Eighteen rounds of edits to a nanobody against the PpiC domain of SurA

The target is the PpiC domain of the chaperone SurA from Ralstonia nicotianae, and the binder is a nanobody. Residues in both are numbered sequentially along the chains shown.

Target sequence: VQEYNVAQILVPVAEDASAEQKAAARGKAESLLKQVQGGADFAKLARDSSGAPEAAQGGELGLRPIGRLPAQFANAVVDLKPGQVVDQVIESPAGFHVLKLVD

Starting nanobody sequence: QVQLQESGGGLVQPGGSLRLSCAASGSIDYIDAMGWYRQPPGKQREWVATILYGGTTRYADSVKGRFAISRDNAKNTVYLQMNDLKPEDTAVYYCNAYTLFGDSWGQGTQVTVSS

Predicted starting complex, target first:
């Protein structure tokens, strides 16, 4: 069974939030993505900035089969090498995600 | 939607123990974490403990060493073992499931620690 360890930084925003609130959250997520792309430590940014429950664990979701990842996450990481960051922010009902393939 | 059913609350004397259970059902494929929060009388809801998909556990400082969270994946059930209970642990305890697309809450179970 193939397993993937994806890490995330979540900027939370309610799915029924205003367009302005979503734009602000997207902007924050894109700033975090630029920082990681510029060499910032993903795990530290996750501990400092992520609104997800695994923030203290550097954002790591833990090894799981592809079927336990939403298609949006799975499709974004399948072509990455370990250590690479998805080159765009991913939107979901929970907010905006910066994703990294750890393993 | 994830549906959560808590059980195991009740009245216990100081120093006693209780085990809370939370069974998850529904759209459980994307659960990222499960945990417990509590709302003491007249106070805001506060975090108690979390177990991540990978098994890592975390606890609020006020409960470390006394409470233990665990999970039975076959039953999609999370437990909170509460030992050495104190009156300040009196609260409604809520189960929470965090999915990759948002969170869900149970209805709560009352825990009362009183002599």

The structures and binding effects described here are all computed, not measured, and would need experiments to confirm them.

The first round makes one edit in CDR1, alanine 33 to serine. Owing to this edit, the complex is predicted to weaken. In the parent sequence, the small Ala33 side chain packs against Pro53 of the target. With serine, the model no longer gives a placement that can be trusted, so the loss can't be traced to a particular contact. One plausible reason is that serine's polar hydroxyl suits a proline surface less well than a plain methyl group. Alanine stays.

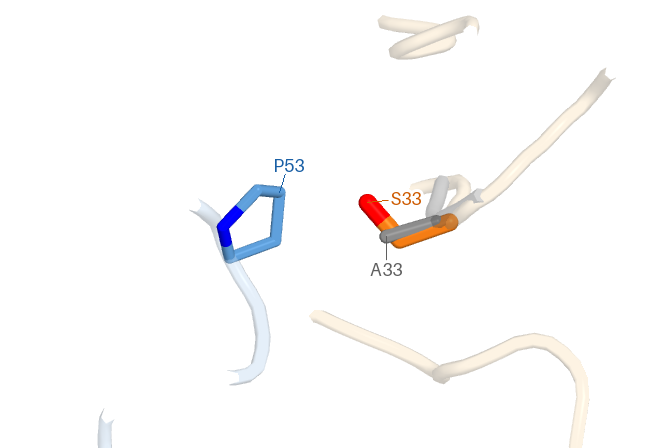
Close-up of alanine 33 to serine, with the old side chain gray, the new one orange and target residue Pro53 blue. These views use one predicted model apiece and draw its polar contacts as dashes; the description keeps to bonds found in a majority of the models.

The next round turns to CDR3, with phenylalanine 101 to leucine. The complex between the target and this variant is predicted to bind more tightly than the parent sequence. Phe101 packs on the target's Pro70, Ser92 and Pro93; Leu101 keeps the two prolines and gives up Ser92. A shorter contact list doesn't explain a gain, though a smaller greasy side chain may simply fit better here. Leu101 is carried forward.

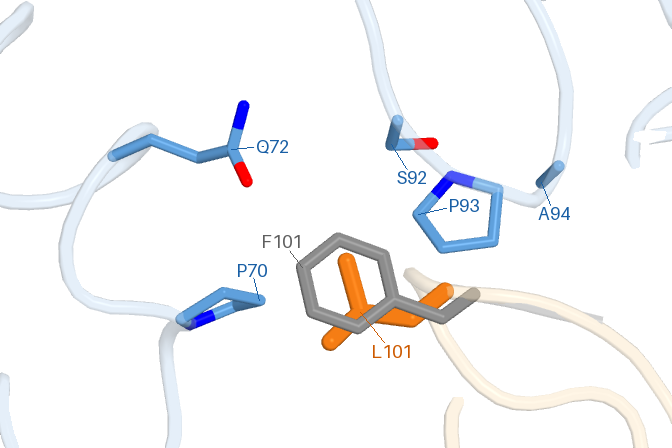
Close-up of phenylalanine 101 to leucine, with target residues Pro70, Gln72, Ser92, Pro93 and Ala94 drawn.

Two neighboring CDR1 edits come together in the following round: isoleucine 28 to glycine and aspartate 29 to glutamine. The verdict on the pair is destabilizing for binding, as a prediction. Yet the contacts hardly move. Residue 28 grazes the target's Arg68 before and after, and residue 29 makes only light contact with Gly67 and Arg68 in both versions. Losing a negative charge beside Arg68 could contribute, as could the added flexibility of glycine, but the pair can't be separated. Both edits are dropped.

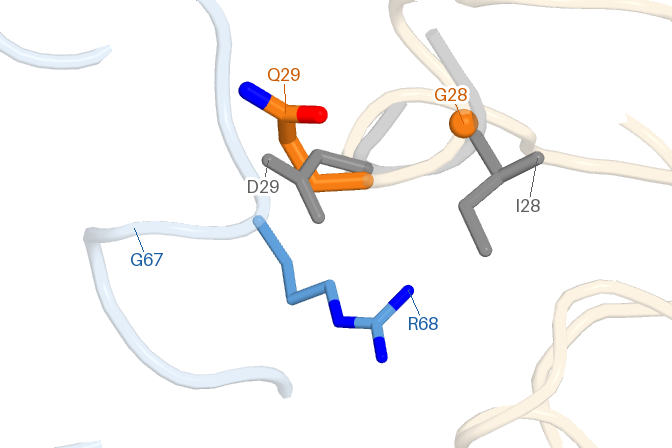
Close-up of isoleucine 28 to glycine and aspartate 29 to glutamine, with target residues Gly67 and Arg68 drawn.

Still in CDR1, this round changes aspartate 32 to glutamate. The complex formed by the target and the binder bearing this edit is likely much looser than with the parent sequence. Asp32 forms a salt bridge with the target's Arg64, while also sitting near Glu54, which carries the same negative charge. Glutamate keeps the charge but is longer, and the model finds no dependable arrangement for it. The extra length may upset a tight balance between attraction to Arg64 and repulsion from Glu54. Aspartate is kept.

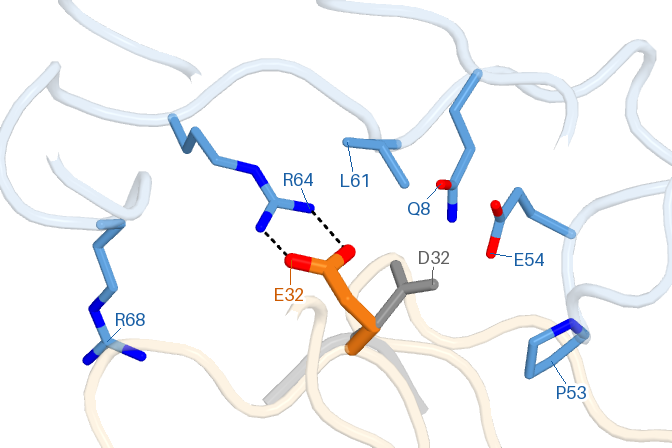
Close-up of aspartate 32 to glutamate, with target residues Gln8, Pro53, Glu54, Leu61, Arg64 and Arg68 drawn.

The next pair is aspartate 29 to serine, in CDR1, and leucine 101 to phenylalanine, in CDR3, which puts back the starting residue at 101. The predicted outcome is a strong destabilization of the complex with the target. In the parent sequence, Asp29 lightly touches Gly67 and Arg68 of the target, and Leu101 packs on Pro70 and Pro93. Neither replacement has a position the model is sure of. The return of the bulkier phenylalanine may well be part of the problem, but the serine could also contribute. The parent sequence is unchanged.

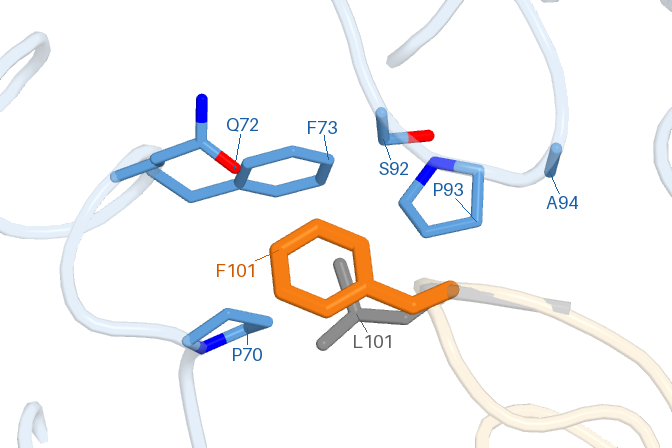
Close-up of leucine 101 to phenylalanine, with target residues Pro70, Gln72, Phe73, Ser92, Pro93 and Ala94 drawn.

This round makes two serine edits in CDR1, tyrosine 30 to serine and aspartate 32 to serine. Should both be made, recognition of the target is predicted to deteriorate badly. Tyr30 lays an aromatic ring over the target's Arg68, Leu69 and Pro70, and Asp32 supplies the salt bridge to Arg64. Serine is too small to cover the first surface and has no charge to offer the second, which probably accounts for the drop, although the variant's own pose is too uncertain to show it. The two effects can't be told apart here. Neither edit is kept.

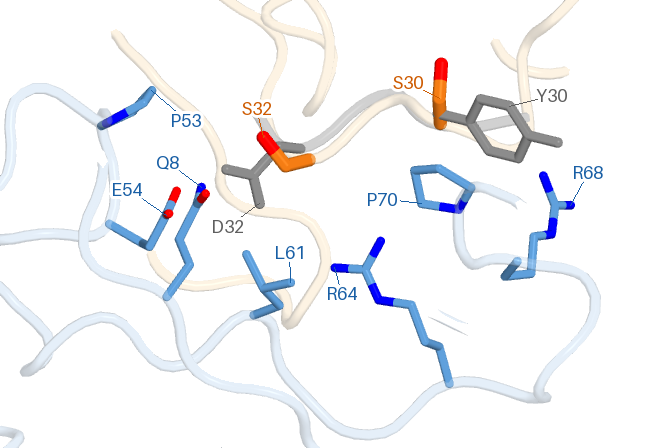
Close-up of tyrosine 30 to serine and aspartate 32 to serine, with target residues Gln8, Pro53, Glu54, Leu61, Arg64, Arg68 and Pro70 drawn.

In CDR2, the edit is now glycine 54 to threonine. Owing to it, the complex is predicted to strengthen. Gly54 has no lasting contact with the target, whereas Thr54 just reaches Leu61 and Gly62. These touches are light, so they may be only part of the story; a side chain where there was none could also make the loop less flexible. Thr54 joins the parent sequence.

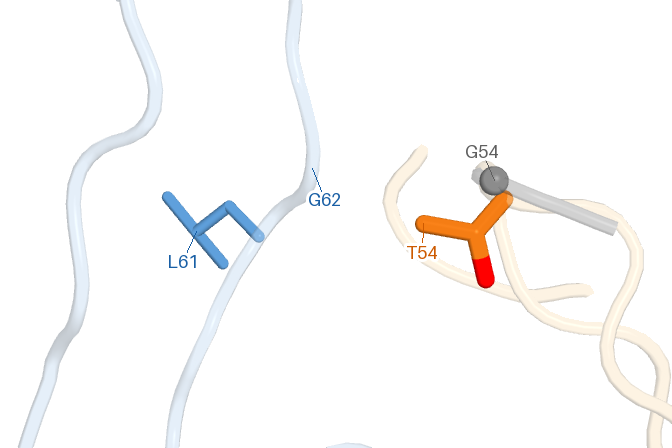
Close-up of glycine 54 to threonine, with target residues Leu61 and Gly62 drawn.

The same position is tried again, with threonine 54 to isoleucine. The complex between the target and this variant is predicted to bind about as tightly as the parent sequence. Thr54 brushes Leu61 and Gly62 of the target; Ile54 settles more firmly on Gly62 but no longer registers against Leu61. The firmer contact on one residue may be offset by the loss of the other. With nothing gained, threonine stays.

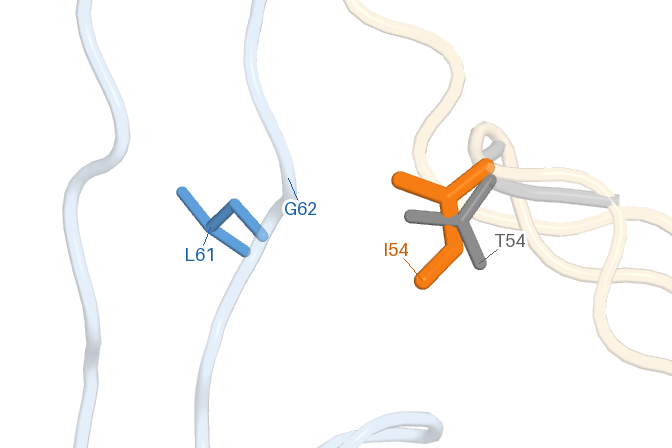
Close-up of threonine 54 to isoleucine, with target residues Leu61 and Gly62 drawn.

Back in CDR1, aspartate 32 to phenylalanine is the single edit. The verdict is strongly destabilizing for binding, again as a prediction. Asp32 is the residue that pairs with the target's Arg64 and sits close to Glu54. Phenylalanine removes the negative charge, and with it any chance of that salt bridge, and adds a large ring. Either change could be costly, and the lack of a trustworthy pose leaves the balance between them open. Aspartate remains.

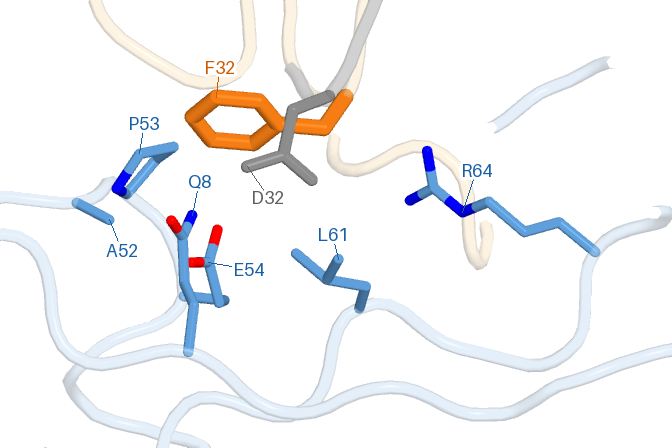
Close-up of aspartate 32 to phenylalanine, the variant laid onto the earlier design's pose, with target residues Gln8, Ala52, Pro53, Glu54, Leu61 and Arg64 drawn.

Isoleucine 28 to threonine in CDR1 is paired next with glycine 102 to leucine in CDR3. The complex formed by the target and the binder bearing both edits is likely tighter than with the parent sequence. Residue 28 grazes Arg68 of the target either way. At 102, glycine only skims Ala94, while leucine reaches both Pro93 and Ala94, still lightly. Other CDR3 residues gain more: Tyr98 hydrogen-bonds to Gln8, and Leu101 packs on Phe73 and forms a hydrogen bond from its backbone to Ser92. Leu102 may help hold CDR3 in place for these contacts, but the pair was not split. Both edits are carried forward.

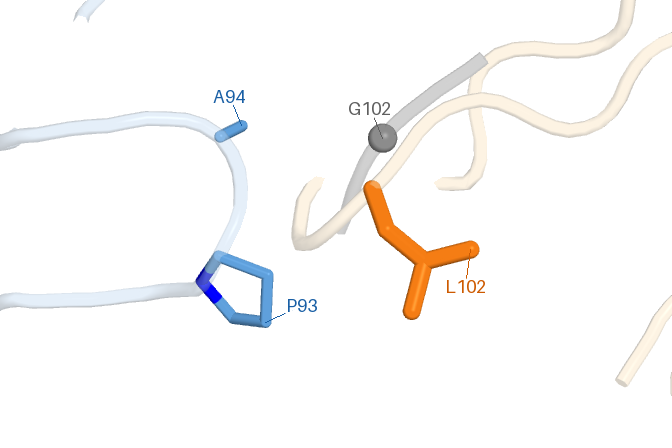
Close-up of glycine 102 to leucine, with target residues Pro93 and Ala94 drawn.

Two CDR2 edits follow, tyrosine 53 to proline and threonine 56 to serine. Together they are predicted to destabilize the complex with the target severely. Tyr53 packs on the target's Arg64, and Thr56 makes only slight contact with Gln57. Proline gives up the aromatic ring and restricts the backbone, so it is the likelier culprit, but the model places neither new residue reliably and the edits were not tested apart. The parent sequence keeps Tyr53 and Thr56.

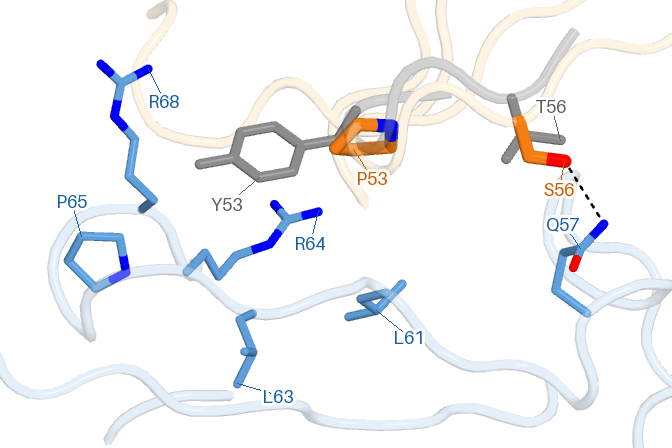
Close-up of tyrosine 53 to proline and threonine 56 to serine, with target residues Gln57, Leu61, Leu63, Arg64, Pro65 and Arg68 drawn.

Aspartate 29 to glutamate is the only edit in this round, in CDR1. Should it be made, recognition of the target is predicted to continue essentially unaltered. Both side chains lie lightly against Gly67 and Arg68 of the target. The negative charge is the same and the contact is loose, so there is probably room for the longer side chain. As the edit brings no gain, aspartate stays.

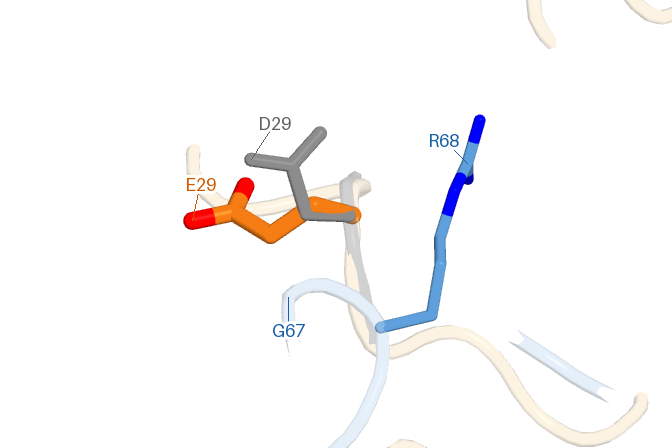
Close-up of aspartate 29 to glutamate, with target residues Gly67 and Arg68 drawn.

That same edit, aspartate 29 to glutamate, is now combined with aspartate 32 to glutamate. Owing to the pair, the complex is predicted to weaken greatly. Asp29 only skims Gly67 and Arg68 of the target, while Asp32 holds the salt bridge to Arg64 next to Glu54. Since glutamate at 29 has just proved harmless alone, and glutamate at 32 was very costly alone in an earlier parent sequence, the damage most likely comes from position 32. The pose is too unsure to show how. Both aspartates are retained.

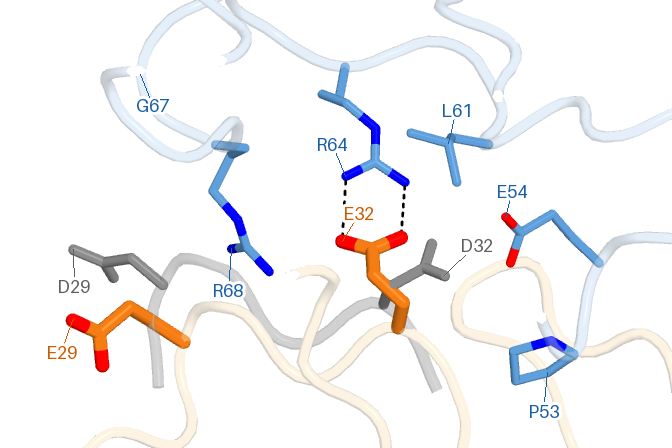
Close-up of aspartate 29 to glutamate and aspartate 32 to glutamate, with target residues Pro53, Glu54, Leu61, Arg64, Gly67 and Arg68 drawn.

The next round joins tyrosine 30 to phenylalanine, in CDR1, with aspartate 103 to asparagine, in CDR3. The complex between the target and this double variant is predicted to bind more tightly than the parent sequence. Phe30 covers the same Arg68, Leu69 and Pro70 as Tyr30 did, so the aromatic ring appears to matter more than the hydroxyl. Asp103 has no steady contact, whereas Asn103 lightly meets the target's Ala94, and nearby Leu101 now packs on Gln72 as well. Which edit brings the benefit is unknown. Both enter the parent sequence.

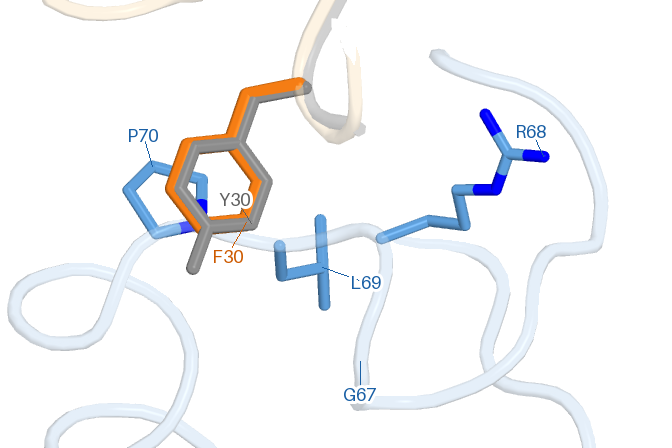
Close-up of tyrosine 30 to phenylalanine, with target residues Gly67, Arg68, Leu69 and Pro70 drawn.

CDR3 is edited once more, with leucine 101 to methionine. The verdict is destabilizing for binding, as computed. Leu101 packs on Pro70, Gln72, Phe73 and Ser92 of the target, and its backbone hydrogen-bonds to Ser92 and to the backbone of Ala94. Methionine keeps all the packing and the bond to Ala94 but loses the one to Ser92. That loss may explain the result, perhaps because methionine's longer, more flexible side chain shifts the loop a little. Leucine stays.

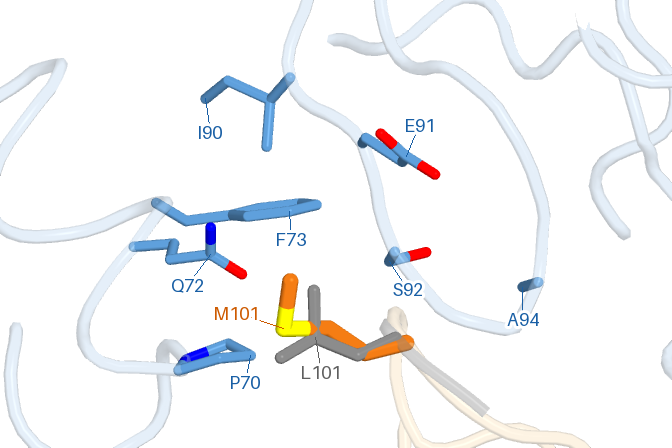
Close-up of leucine 101 to methionine, with target residues Pro70, Gln72, Phe73, Ile90, Glu91, Ser92 and Ala94 drawn.

Two CDR2 edits are made here, threonine 50 to tryptophan and tyrosine 53 to glutamine. The complex formed by the target and the binder bearing them is likely far looser than with the parent sequence. Thr50 barely meets the target's Pro53, and Trp50 packs on it properly. Gln53 exchanges Tyr53's packing on Arg64 for a side-chain hydrogen bond to the backbone of Leu61. On paper each edit gains something, so the contacts alone don't explain so large a loss. Losing the aromatic ring over Arg64 and forcing in a bulky tryptophan are both candidates. Neither edit is kept.

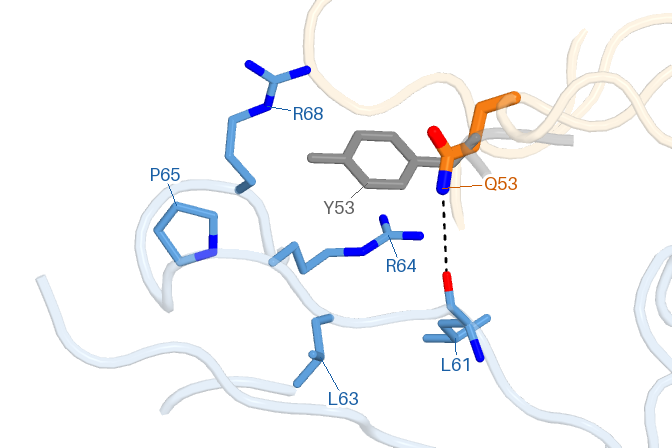
Close-up of tyrosine 53 to glutamine, with target residues Leu61, Leu63, Arg64, Pro65 and Arg68 drawn.

Aspartate 32 to glutamate returns, this time with leucine 102 to glycine in CDR3. The predicted outcome is a marked destabilization of the complex with the target. Asp32 still makes its salt bridge to Arg64 near Glu54, and Leu102 packs on the target's Pro93, a surface that glycine has no side chain to cover. Glutamate at 32 was harmful alone, so it probably carries much of the loss; what glycine adds can't be read from an unreliable pose. Asp32 and Leu102 both stay.

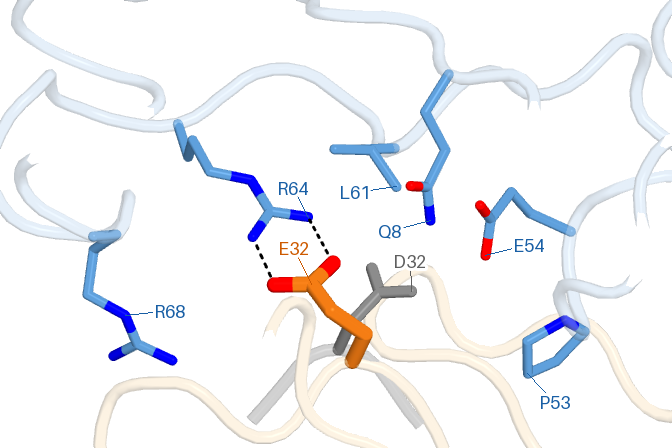
Close-up of aspartate 32 to glutamate, with target residues Gln8, Pro53, Glu54, Leu61, Arg64 and Arg68 drawn.

This round pairs aspartate 29 to glutamine with phenylalanine 30 to isoleucine, both in CDR1. Should they be made, recognition of the target is predicted to deteriorate sharply. Phe30 spans Arg68, Leu69 and Pro70 of the target, but Ile30 holds only Arg68. Gln29 moves from Gly67 and Arg68 to light contact with Leu69 and Pro70. Farther away, Tyr53 loses its packing on Arg64 and Leu101 its packing on Gln72. Isoleucine is greasy but not aromatic, and may be unable to cover the patch as a flat ring does, though glutamine's share is unknown. Both edits are rejected.

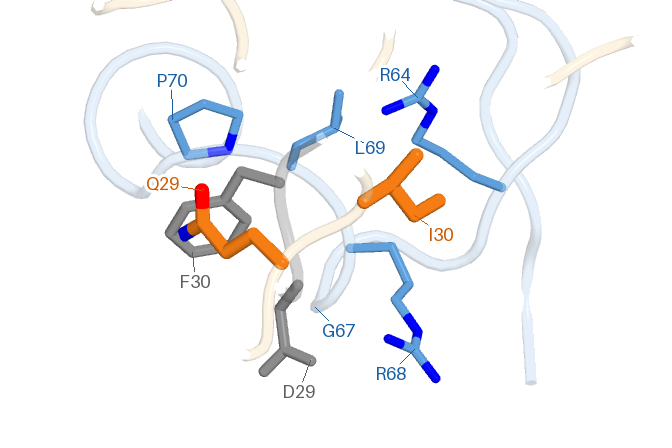
Close-up of aspartate 29 to glutamine and phenylalanine 30 to isoleucine, with target residues Arg64, Gly67, Arg68, Leu69 and Pro70 drawn.

The best design overall is therefore the parent sequence left by the round that brought in Phe30 and Asn103. It differs from the start by Thr28, Phe30, Thr54, Leu101, Leu102 and Asn103, and is predicted to bind far better than the starting nanobody.

Final nanobody sequence: QVQLQESGGGLVQPGGSLRLSCAASGSTDFIDAMGWYRQPPGKQREWVATILYTGTTRYADSVKGRFAISRDNAKNTVYLQMNDLKPEDTAVYYCNAYTLLLNSWGQGTQVTVSS

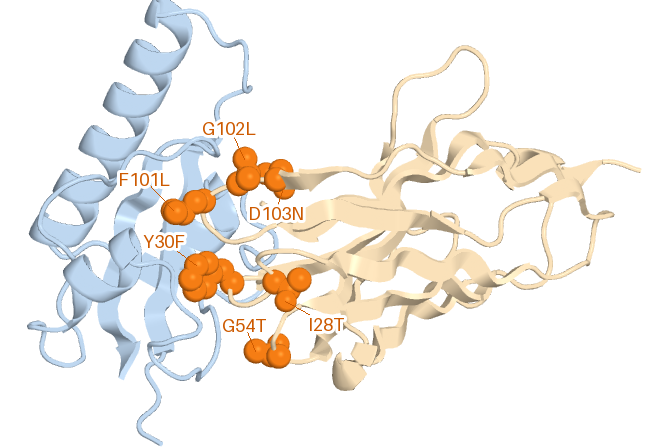
The whole final complex, with the target pale blue, the binder pale orange and the side chains that differ from the start shown as orange spheres.

What the predictions favor is a binder that meets a largely greasy surface, rich in prolines, with one well-placed negative charge. That charge is the clearest lesson. Position 32 wants aspartate, which pairs with the target's Arg64 despite the nearby Glu54. Glutamate and phenylalanine each fail there as single edits, and serine fails in a pair, so neither a longer acid nor an uncharged residue looks like a safe substitute.

Position 30 seems to want an aromatic ring over Arg68, Leu69 and Pro70. Tyrosine and phenylalanine both cover that patch, while serine and isoleucine appear only in pairs that lose badly. Position 53 looks similar: tyrosine packs on Arg64, and the pairs that bring in proline or glutamine are both poor. Position 33 favors a small, nonpolar alanine against Pro53.

In CDR3, position 101 wants leucine, which fits among Pro70, Gln72, Phe73 and Ser92 while its backbone bonds to Ser92 and Ala94. Phenylalanine is the weaker choice in the direct swap, and methionine also falls short. Leucine at 102 adds cover on Pro93 and came in with a gain, though alongside another edit. Leu52, Tyr98 and Leu100 also carry much of the modelled interface, but they were never varied, so their importance is inferred from contacts alone.

The edges are more forgiving. Position 54 benefits from a side chain, with threonine and isoleucine about equal. Position 29 accepts aspartate or glutamate, and the uncharged replacements appear only in losing pairs, so keeping an acid near Arg68 is the cautious choice. Above all, a longer contact list is not a reliable guide: the pair with Trp50 and Gln53 gains contacts and still loses badly, while Leu101 improves on phenylalanine with fewer.